A nanobody against an HD/PDEase domain-containing protein from Thermoprotei

The target is an HD/PDEase domain-containing protein from Thermoprotei, and the sequence shown may be one domain of it. The binder is a nanobody of 120 residues. Both chains are numbered sequentially from their first residue, so the nanobody positions do not follow an antibody numbering scheme.

Target: MSVISKELIEKWKQYDPFVGELVNIIEKDEEVKALLEMSNINAVGRLGYNDHGPVHAKIVAGTSLEILGLLLKKNVELTTLKQGTAKNLDEVKFILVMASYLHDIGNSIHREYHEAIGSLLAKDIVDRIIQSMFPNIGPRRYFLRQEILSAIFSTEMETKPLTLEASIVKLADGLDMSEGRARLPYKMGKVDMHSLSALNVKRVQLTCDETVPIVVEVFLGDMAGFFQVERVLLPKLESGKLKGMVRIDIFDSKNNKVFSVAT

Starting design: QVQLQESGGGLVQAGGSLRLSCAASGSTSNIAYNGWYRQAPGKEREQVAGIIKTGRTVYADSVKGRFTISRDNDTVYLQMNSLKPEDTAVYYCAAVRLLDPDTGLVLKYWGQGTQVTVSS

Predicted structure:
Amino acid sequence: MSVISKELIEKWKQYDPFVGELVNIIEKDEEVKALLEMSNINAVGRLGYNDHGPVHAKIVAGTSLEILGLLLKKNVELTTLKQGTAKNLDEVKFILVMASYLHDIGNSIHREYHEAIGSLLAKDIVDRIIQSMFPNIGPRRYFLRQEILSAIFSTEMETKPLTLEASIVKLADGLDMSEGRARLPYKMGKVDMHSLSALNVKRVQLTCDETVPIVVEVFLGDMAGFFQVERVLLPKLESGKLKGMVRIDIFDSKNNKVFSVAT
Amino acid sequence: QVQLQESGGGLVQAGGSLRLSCAASGSTSNIAYNGWYRQAPGKEREQVAGIIKTGRTVYADSVKGRFTISRDNDTVYLQMNSLKPEDTAVYYCAAVRLLDPDTGLVLKYWGQGTQVTVSS
């Protein structure tokens, strides 16, 4: 059982040397840092949306790796390994982490079409980091890069992911609906309806059971948070290759299970 | 902006029934979720029932099988059957307006509340 938070990626960095090296390289890259900060300036500061910067990137990356772990525990076959566009699990983890960290960078230009914009912006960044992490990969670097760009592109709500790995990133993006992310900007003197922040999703947990590889446990501060599950999480899940592998269990503010949705 | 007006509260004997109504006016086309909440004296406000635009409903454990939420255009109803003294509370309706479907950015509106008193 894993609570979705920015701490998940820190746990992975500590216990997986490949992830540790990769995250260090990404977080020290001056362009990545600038694009994530600029994305947050545009999306949050100028448009009033939720966090789309470095904290969100960490949450999505850690969540993607947790989902990978659950799928591997159940011997689920990964698209990129089956088809040879990734050679081993380190390359799969590379796809997930890179796509997670970079999926929102298109917001550095504009929220509109940011998934498509971001997939193109990411090309040179991904090439640079591949050269650092895999200097002897050869021409396979182009296939590995394209898997990352495709995953970024597929985070767009209406776009159907082409791989299980892209589906993982899309689901992980949808799972960042914790209380901290759901806060609204209020510097302009919002009405008392700011009690919505107390009514949002309090936490999300990942586990598994005998029936499905992935159980998503959503703890609501208020049943109104169920709207976000239905309008944001379910469509992202149903668009991809994880359909049939996930059950969503919803708990009320007293931690009673009030609803369950199977895919 | 959305304005909500509750009606239908009152005094009823245990085992009886009441039907609460919540009329919504204003910019109602973007309401994605409607809910009923209640607050008894000395207690925290608790969730009773909710309905989303697609018709799916959720209920608190304490009212399942006794209460039914429904919606007809801009009016949301709470049919309360087999009422118990512990159902005594001020009942509030709420509406959640969708601002951005991509992120689920929302605003929540409240009614003024209507008293329901269940006597033994």
């Amino acid at each position: 059982m894993s609570v979705i938070s920015k701490e998940l990626i820190e746990k992975w960095k500590q216990y997986d040397p490949f992830v540790g090296e990769l995250v260090n390289i990404i977080e020290k890259d001056e362009e990545v840092k600038a694009l994530l900060e600029m994305s947050n300036i545009n999306a949050v500061g100028r448009l009033g949306y939720n966090d789309h910067g470095p904290v969100h990137a960490k949450i999505v990356a850690g969540t993607s790796l947790e989902i990978l772990g659950l799928l591997l525990k159940k011997n689920v076959e990964l698209t990129t390994l089956k088809q040879g566009t990734a050679k081993n699990l380190d390359e799969v983890k590379f796809i997930l982490v890179m796509a997670s960290y970079l999926h929102d960078i298109g917001n550095s230009i504009h929220r509109e079409y940011h998934e498509a914009i971001g997939s193109l912006l990411a090309k040179d960044i991904v090439d640079r980091i591949i050269q650092s992490m895999f200097p002897n990969i050869g021409p396979r670097r182009y296939f590995l890069r394209q898997e990352i760009l495709s995953a970024i592109f597929s985070t767009e709500m209406e776009t159907k992911p082409l791989t299980l790995e892209a589906s993982i990133v899309k689901l992980a993006d949808g799972l960042d609906m914790s209380e901290g992310r759901a806060r609204l900007p209020y510097k302009m003197g919002k009405v008392d309806m700011h009690s919505l922040s107390a009514l949002n999703v309090k936490r999300v947990q990942l586990t598994c059971d005998e029936t499905v590889p992935i159980v998503v446990e959503v703890f609501l501060g208020d049943m109104a948070g169920f709207f976000q599950v239905e309008r944001v999480l379910l469509p992202k899940l149903e668009s991809g290759k994880l359909k049939g592998m996930v059950r969503i269990d919803i708990f009320d503010s007293k931690n009673n299970k009030v609803f369950s949705v199977a895919t | 902006q959305v304005q909500l007006q509750e009606s239908g509260g009152g005094l009823v004997q245990a085992g009886g029934s009441l039907r609460l109504s919540c009329a919504a006016s204003g910019s109602t086309s973007n309401i994605a979720y409607n809910g009923w909440y209640r607050q008894a004296p000395g207690k925290e406000r608790e969730q009773v029932a909710g309905i989303i635009k697609t018709g799916r409903t959720v209920y608190a454990d304490s009212v399942k099988g006794r209460f039914t939420i429904s919606r007809d255009n801009d009016t949301v109803y709470l049919q309360m059957n087999s009422l118990k003294p512990e159902d005594t509370a001020v009942y509030y309706c709420a509406a959640v307006r969708l601002l951005d479907p991509d992120t689920g950015l929302v605003l929540k509106y409240w009614g003024q509340g209507t008293q329901v008193t269940v006597s033994s």

Structures and binding changes alike come from a computational model that judges predicted interfaces; nothing here is measured.

In the starting model, the nanobody sits on a largely helical face of the target whose center is a greasy patch: Met223, Ala224, Phe226 and Phe227, with the acidic Glu230 close by. All three binder loops reach it. From CDR1, Ala32 rests on the target's Phe227, and Tyr33 on Met223 and Ala224. From CDR2, Ile52 and Arg56 cover Phe226, Arg56 forms a salt bridge with Glu230, Thr54 hydrogen-bonds to Glu230, and Val58 touches Met223 and Phe226. From CDR3, Leu98 and Val106 meet Phe227, Leu107 meets Leu196, and Asp100 and Thr103 lie against Tyr49. Charged and polar contacts frame the patch: the binder's Lys108 pairs with the target's Asp222, Glu46 pairs with Lys254, Tyr37 hydrogen-bonds to Asp222, and Gln47 bonds to the backbone of Met223. This design is the first template.

The first variant carries Pro101His, in CDR3. In this binder, the mutation is predicted to leave binding about the same, and the template stays as it is. Pro101 only grazes the target's Val232, and His101 is no more engaged, lying loosely near Met157, Arg231 and Val232. With no firm contact before or after, the side chain here probably has little to gain or lose.

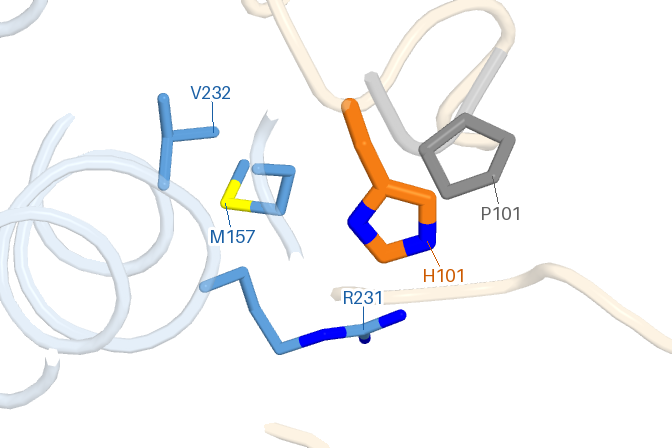
Pro101His in close-up, with the old side chain gray, the new one orange, and the target's Met157, Arg231 and Val232 blue. In every panel, a dashed line is a polar contact in that particular model; a bond that most other predictions lack is treated as absent in the text.

The next variant carries Val106Ala, also in CDR3. Val106Ala against this target: favorable, by prediction, and the mutation enters the template. Val106 lies on the target's Phe227. Ala106 keeps that contact, and its backbone now hydrogen-bonds to Ser197. Nearby, Thr103 loses Tyr49 and Leu107 loses Leu196, so the gain is not free. A plausible reading is that a smaller side chain lets the loop settle closer to the target.

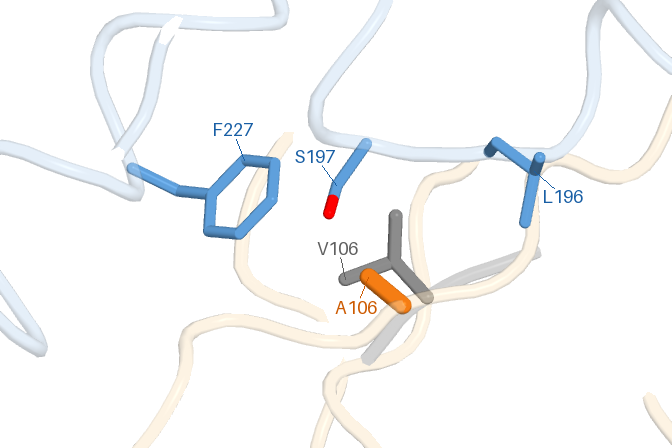
Val106Ala beside the target's Leu196, Ser197 and Phe227.

Leu105Pro is a mutation in the same loop, one position earlier. The predicted verdict on it is reduced binding, so the template is kept. Leu105 touches the target's Tyr49 and Asn50, and Pro105 touches the same two residues. The contacts therefore do not explain the loss; proline's rigidity, which limits the shapes a loop can take, is one possible cause.

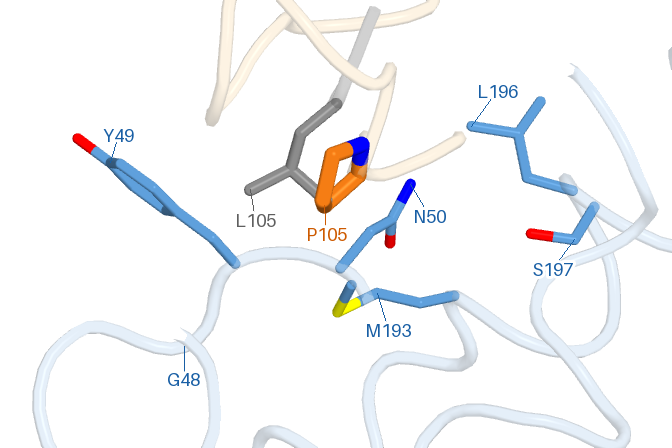
Leu105Pro near the target's Gly48, Tyr49, Asn50, Met193, Leu196 and Ser197.

Leu105Ala changes the same position to a small side chain. For binding to the target, it is predicted to be detrimental, and the template again stands. Leu105 covers Tyr49 and Asn50, whereas Ala105 merely comes near Asn50. Val58 gains a contact with the target's Phe259, but this does not make up the difference. The likely cost is lost greasy surface.

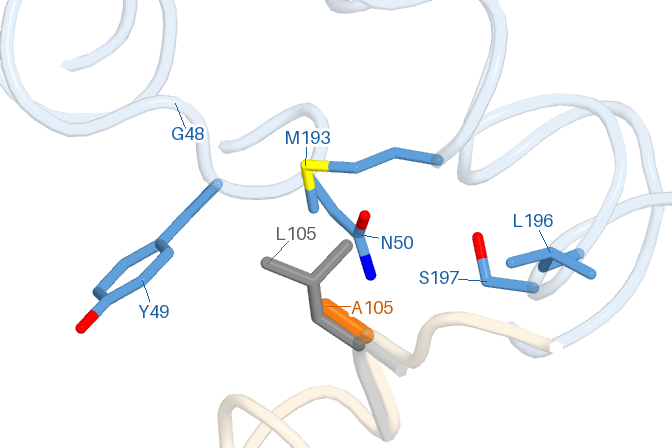
Leu105Ala near the target's Gly48, Tyr49, Asn50, Met193, Leu196 and Ser197.

Two mutations come together in the next variant: Tyr33Phe in CDR1 and Val58Leu in CDR2. Grafting the pair onto the template is predicted to improve its grip on the target, and both are carried forward. Phe33 holds the same target residues as Tyr33, namely Met223 and Ala224. Leu58 extends Val58's contact with Met223 to Phe226, Val258 and Phe259. The larger greasy side chain at 58 probably suits these nonpolar neighbors, but the pair was modelled only together, so neither mutation can claim the gain.

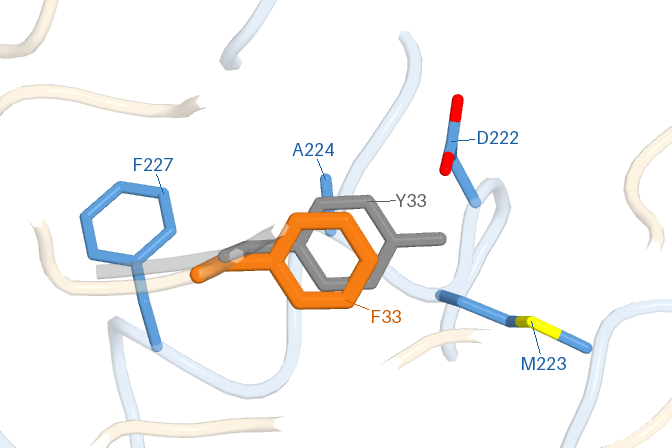
Tyr33Phe against the target's Asp222, Met223, Ala224 and Phe227.

Another pair follows: Phe33Tyr, which restores the original CDR1 residue, and Thr57Leu in CDR2. Placed within the binding region of the binder, they are predicted to disfavor binding, and the template keeps Phe33 and Thr57. Tyr33 still lies on Met223 and Ala224, and residue 57 only skims the target's Phe259 in either form. Ile52 loses its contact with Glu230 while Arg56 gains one. These contacts say little about the cause; burying tyrosine's extra hydroxyl against nonpolar residues may contribute.

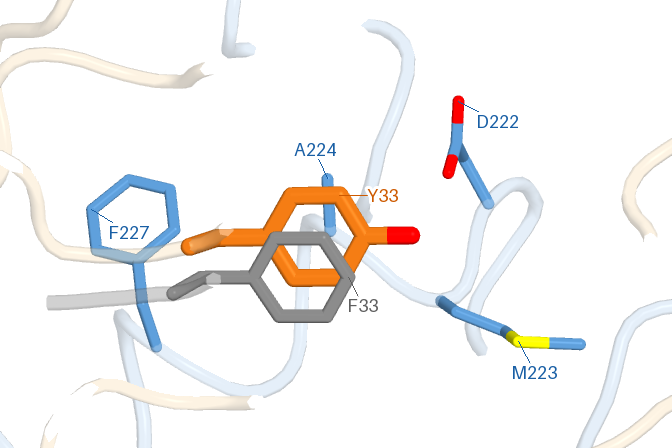
Phe33Tyr against the target's Asp222, Met223, Ala224 and Phe227.

Ile52Ser puts a small polar residue into CDR2. In this binder, the mutation is predicted to boost binding, and it joins the template. Ile52 rests on the target's Phe226 and Glu230. Ser52 keeps Phe226 and adds a hydrogen bond to Glu230. Phe33 also gains Phe226, and Gln47 bonds to the backbone of Gly221. Serine probably suits this spot because it can answer the acidic Glu230 with a polar group, which isoleucine cannot.

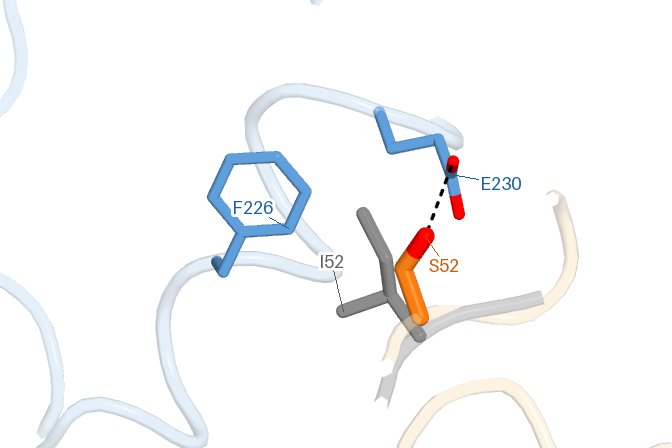
Ile52Ser beside the target's Phe226 and Glu230.

Phe33Ile swaps an aromatic side chain in CDR1 for a branched aliphatic one. Phe33Ile against this target: strongly unfavorable, by prediction, and Phe33 remains in the template. Phe33 covers Met223, Ala224 and Phe226; Ile33 only brushes the first two and misses the third. The backbone hydrogen bond from Lys53 to Glu230 also disappears. Isoleucine is greasy too, so what seems to be missing is the broad, flat aromatic ring.

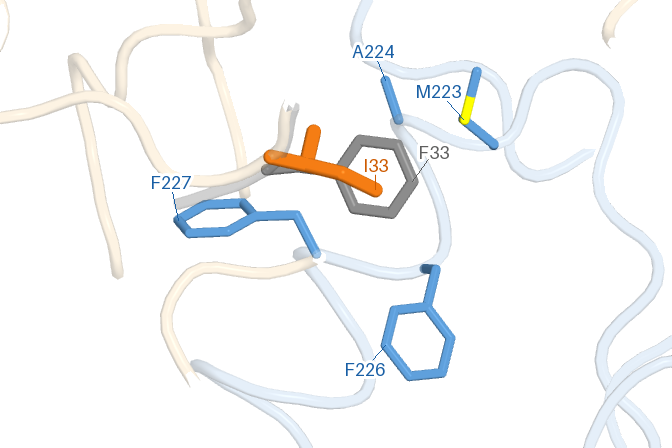
Phe33Ile near the target's Met223, Ala224, Phe226 and Phe227.

Val96Leu and Ala106Tyr, both in CDR3, are combined in the next variant. The predicted verdict on the pair is greatly reduced binding, and the template is unchanged. Val96 sits on the target's Phe227, while Leu96 turns to Ala224. Tyr106 actually gains contacts, with Ser197, Ala198 and Phe227 and a hydrogen bond to the backbone of Ala198. Yet Phe33 loses Phe226, and Lys53 loses its backbone bond to Glu230. The added bulk may disturb the neighboring loops, though the two mutations cannot be told apart.

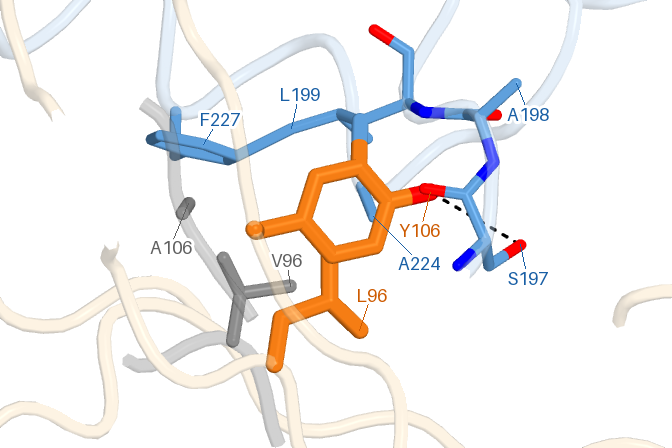
Val96Leu and Ala106Tyr around the target's Ser197, Ala198, Leu199, Ala224 and Phe227.

Thr54Tyr places a large aromatic residue in CDR2. For binding to the target, it is predicted to be neutral, and Thr54 stays in the template. Thr54 hydrogen-bonds to Glu230 and lies against it. Tyr54 gives up the bond but spreads over both Glu230 and Arg231. The wider contact probably offsets the lost hydrogen bond.

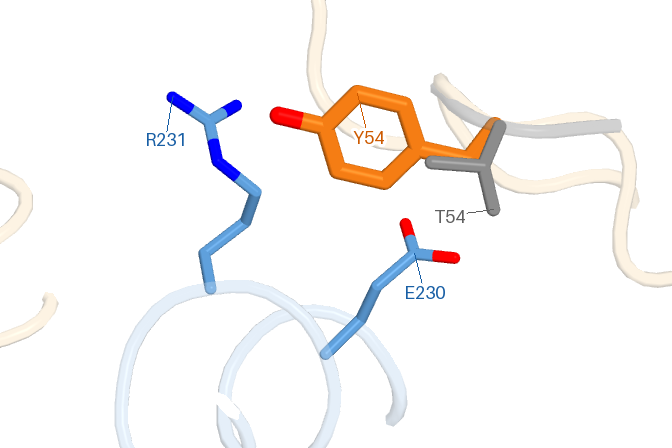
Thr54Tyr beside the target's Glu230 and Arg231.

Leu98Tyr is a mutation in CDR3. Grafting it onto the template is predicted to leave the grip on the target about the same, and Leu98 is retained. Leu98 touches Phe227 and Arg231, whereas Tyr98 stays only loosely near them. The backbone bond from Lys53 to Glu230 is lost as well, while Asp61 gains contact with the target's Asn256. The contacts alone do not show why these losses carry no predicted cost.

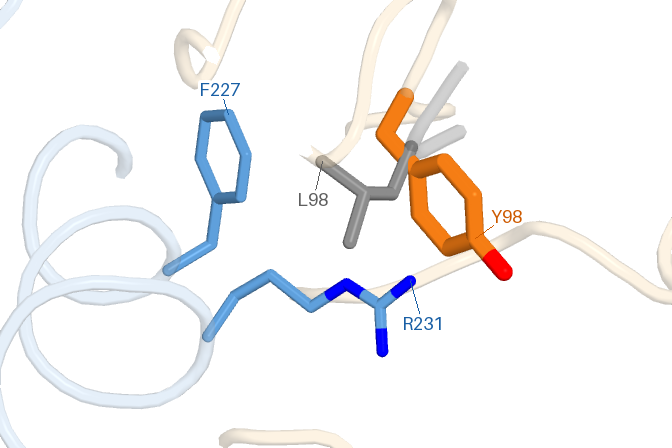
Leu98Tyr near the target's Phe227 and Arg231.

Ser52Gln lengthens the polar side chain at a CDR2 position already seen. Within the binding region of the binder, it is predicted to disfavor binding, and Ser52 remains. Ser52 hydrogen-bonds to Glu230 and touches Phe226. Gln52 touches both residues but directs its hydrogen bond to the backbone of Phe227, while Phe33 loses Phe226 and Lys53 loses its backbone bond to Glu230. Polarity alone is evidently not enough; the longer side chain probably fits less well.

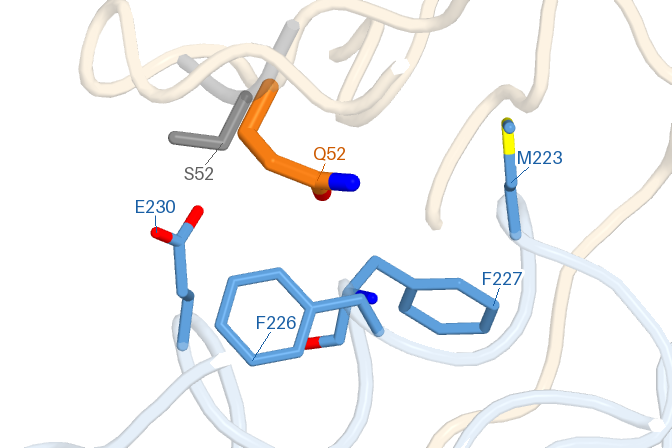
Ser52Gln among the target's Met223, Phe226, Phe227 and Glu230.

Thr54Lys returns to position 54 with a positive charge. In this binder, the mutation is predicted to boost binding, and it enters the template. Thr54 bonds to Glu230 through its side chain; Lys54 bonds to it through its backbone and still lies against it. The whole pose shifts: Asp102 takes up Tyr49 as Asp100 leaves it, Asp100 also loses a salt bridge with Arg111, and the backbone of Pro101 bonds to Arg231. Lysine's positive charge beside the acidic Glu230 is a likely advantage that neither threonine nor tyrosine offers.

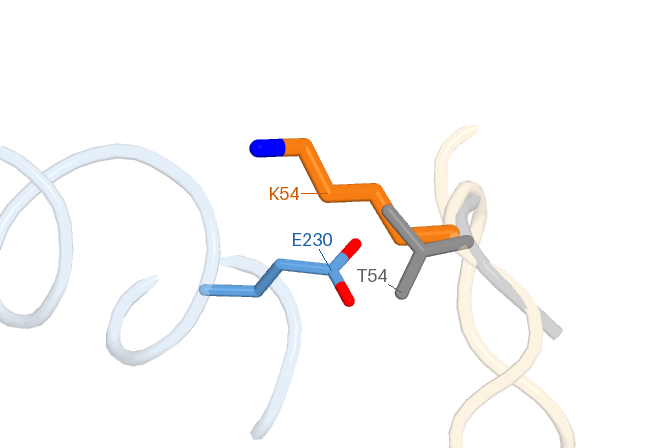
Thr54Lys beside the target's Glu230.

Asp100Glu and Lys108His, both in CDR3, form the next variant. Asp100Glu with Lys108His against this target: strongly unfavorable, by prediction, and neither is kept. Asp100 has no steady contact in this template, and Glu100 gains Tyr49. Lys108 forms a salt bridge with Asp222; His108 loses it, bonding instead to Ser197 and, backbone to backbone, to Ser195. The lost charge pair is a plausible cause, though the two mutations are not separated.

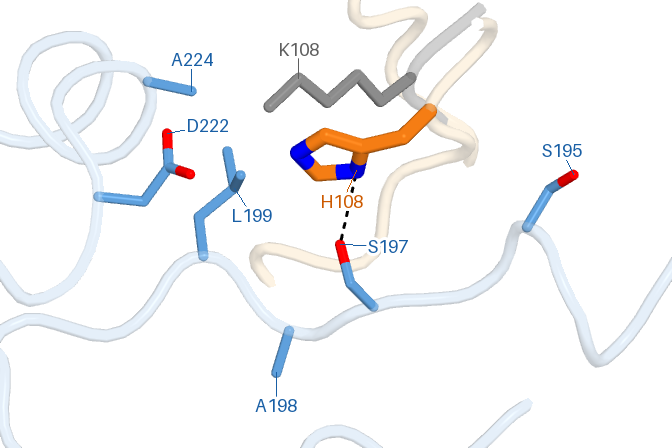
Lys108His among the target's Ser195, Ser197, Ala198, Leu199, Asp222 and Ala224.

Phe33Glu in CDR1 is joined with Tyr59Gln in CDR2. The predicted verdict on the pair is greatly reduced binding, and the template keeps Phe33 and Tyr59. Phe33 covers Met223, Ala224 and Phe226. Glu33 leaves all three for Phe227 and a salt bridge with Arg231. Residue 59 makes only loose contact in either form. The pose shifts, and Glu46 loses its salt bridge with Lys254. One new charge pair probably cannot repay the loss of an aromatic side chain from a greasy patch, though Tyr59Gln may share the blame.

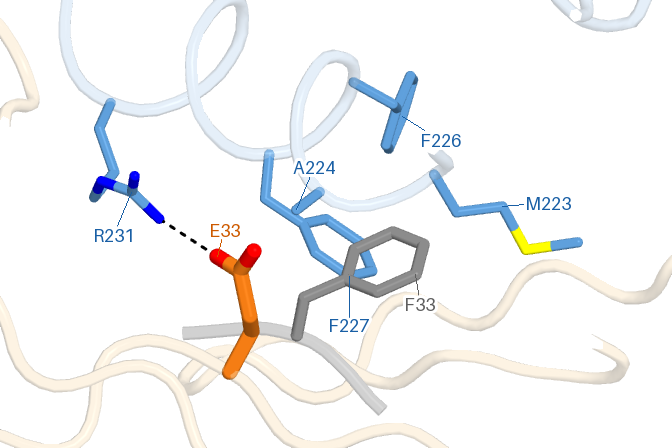
Phe33Glu near the target's Met223, Ala224, Phe226, Phe227 and Arg231.

The best design overall is therefore the template that took on Thr54Lys. It carries Tyr33Phe, Ile52Ser, Thr54Lys, Val58Leu and Val106Ala, and is predicted to bind far better than the starting design, with a confidently modelled interface.

Final design: QVQLQESGGGLVQAGGSLRLSCAASGSTSNIAFNGWYRQAPGKEREQVAGISKKGRTLYADSVKGRFTISRDNDTVYLQMNSLKPEDTAVYYCAAVRLLDPDTGLALKYWGQGTQVTVSS

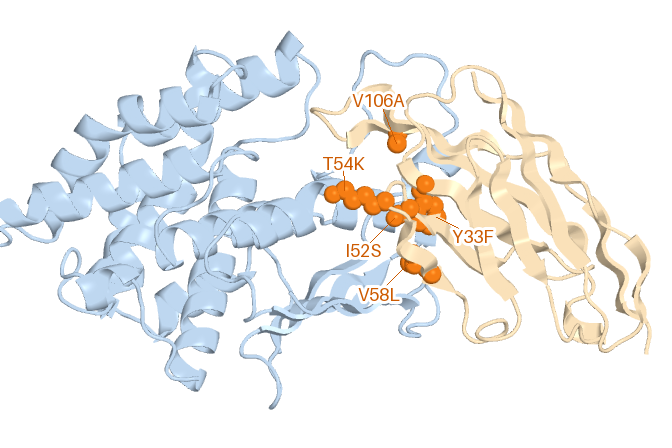
The whole final complex, with the target pale blue, the binder pale orange, and the side chains that differ from the start shown as orange spheres.

What the predictions favor for this target is a greasy, aromatic center with well-placed charges around it. Position 33 appears to carry much of the interface and wants phenylalanine, facing Met223, Ala224 and Phe226. Isoleucine is predicted to be far worse there; tyrosine and glutamate also appear in weaker variants, but each alongside a second mutation. Leucine at 58 reaches more of the nonpolar surface than valine, although its benefit was never separated from that of Phe33.

Around Glu230, the predictions favor a small polar serine at 52, over both isoleucine and the longer glutamine, and a lysine at 54, over threonine or tyrosine. In CDR3, position 106 favors alanine over valine; tyrosine there was modelled only with Val96Leu, in a much weaker variant. Position 105 favors leucine over alanine or proline. Lysine at 108 is best kept for its pairing with Asp222, with the caution that its replacement came with Asp100Glu. Positions 98 and 101 tolerate the single changes tried.

The framework contacts of Tyr37, Glu46 and Gln47, and the salt bridge from Arg56 to Glu230, persist in the final model; they were never varied, so their importance is only presumed. The main things to avoid are trading the aromatic ring at 33 for another kind of side chain, and assuming that more contacts mean tighter binding: the variant with Tyr106 gains several and is still predicted to be far weaker.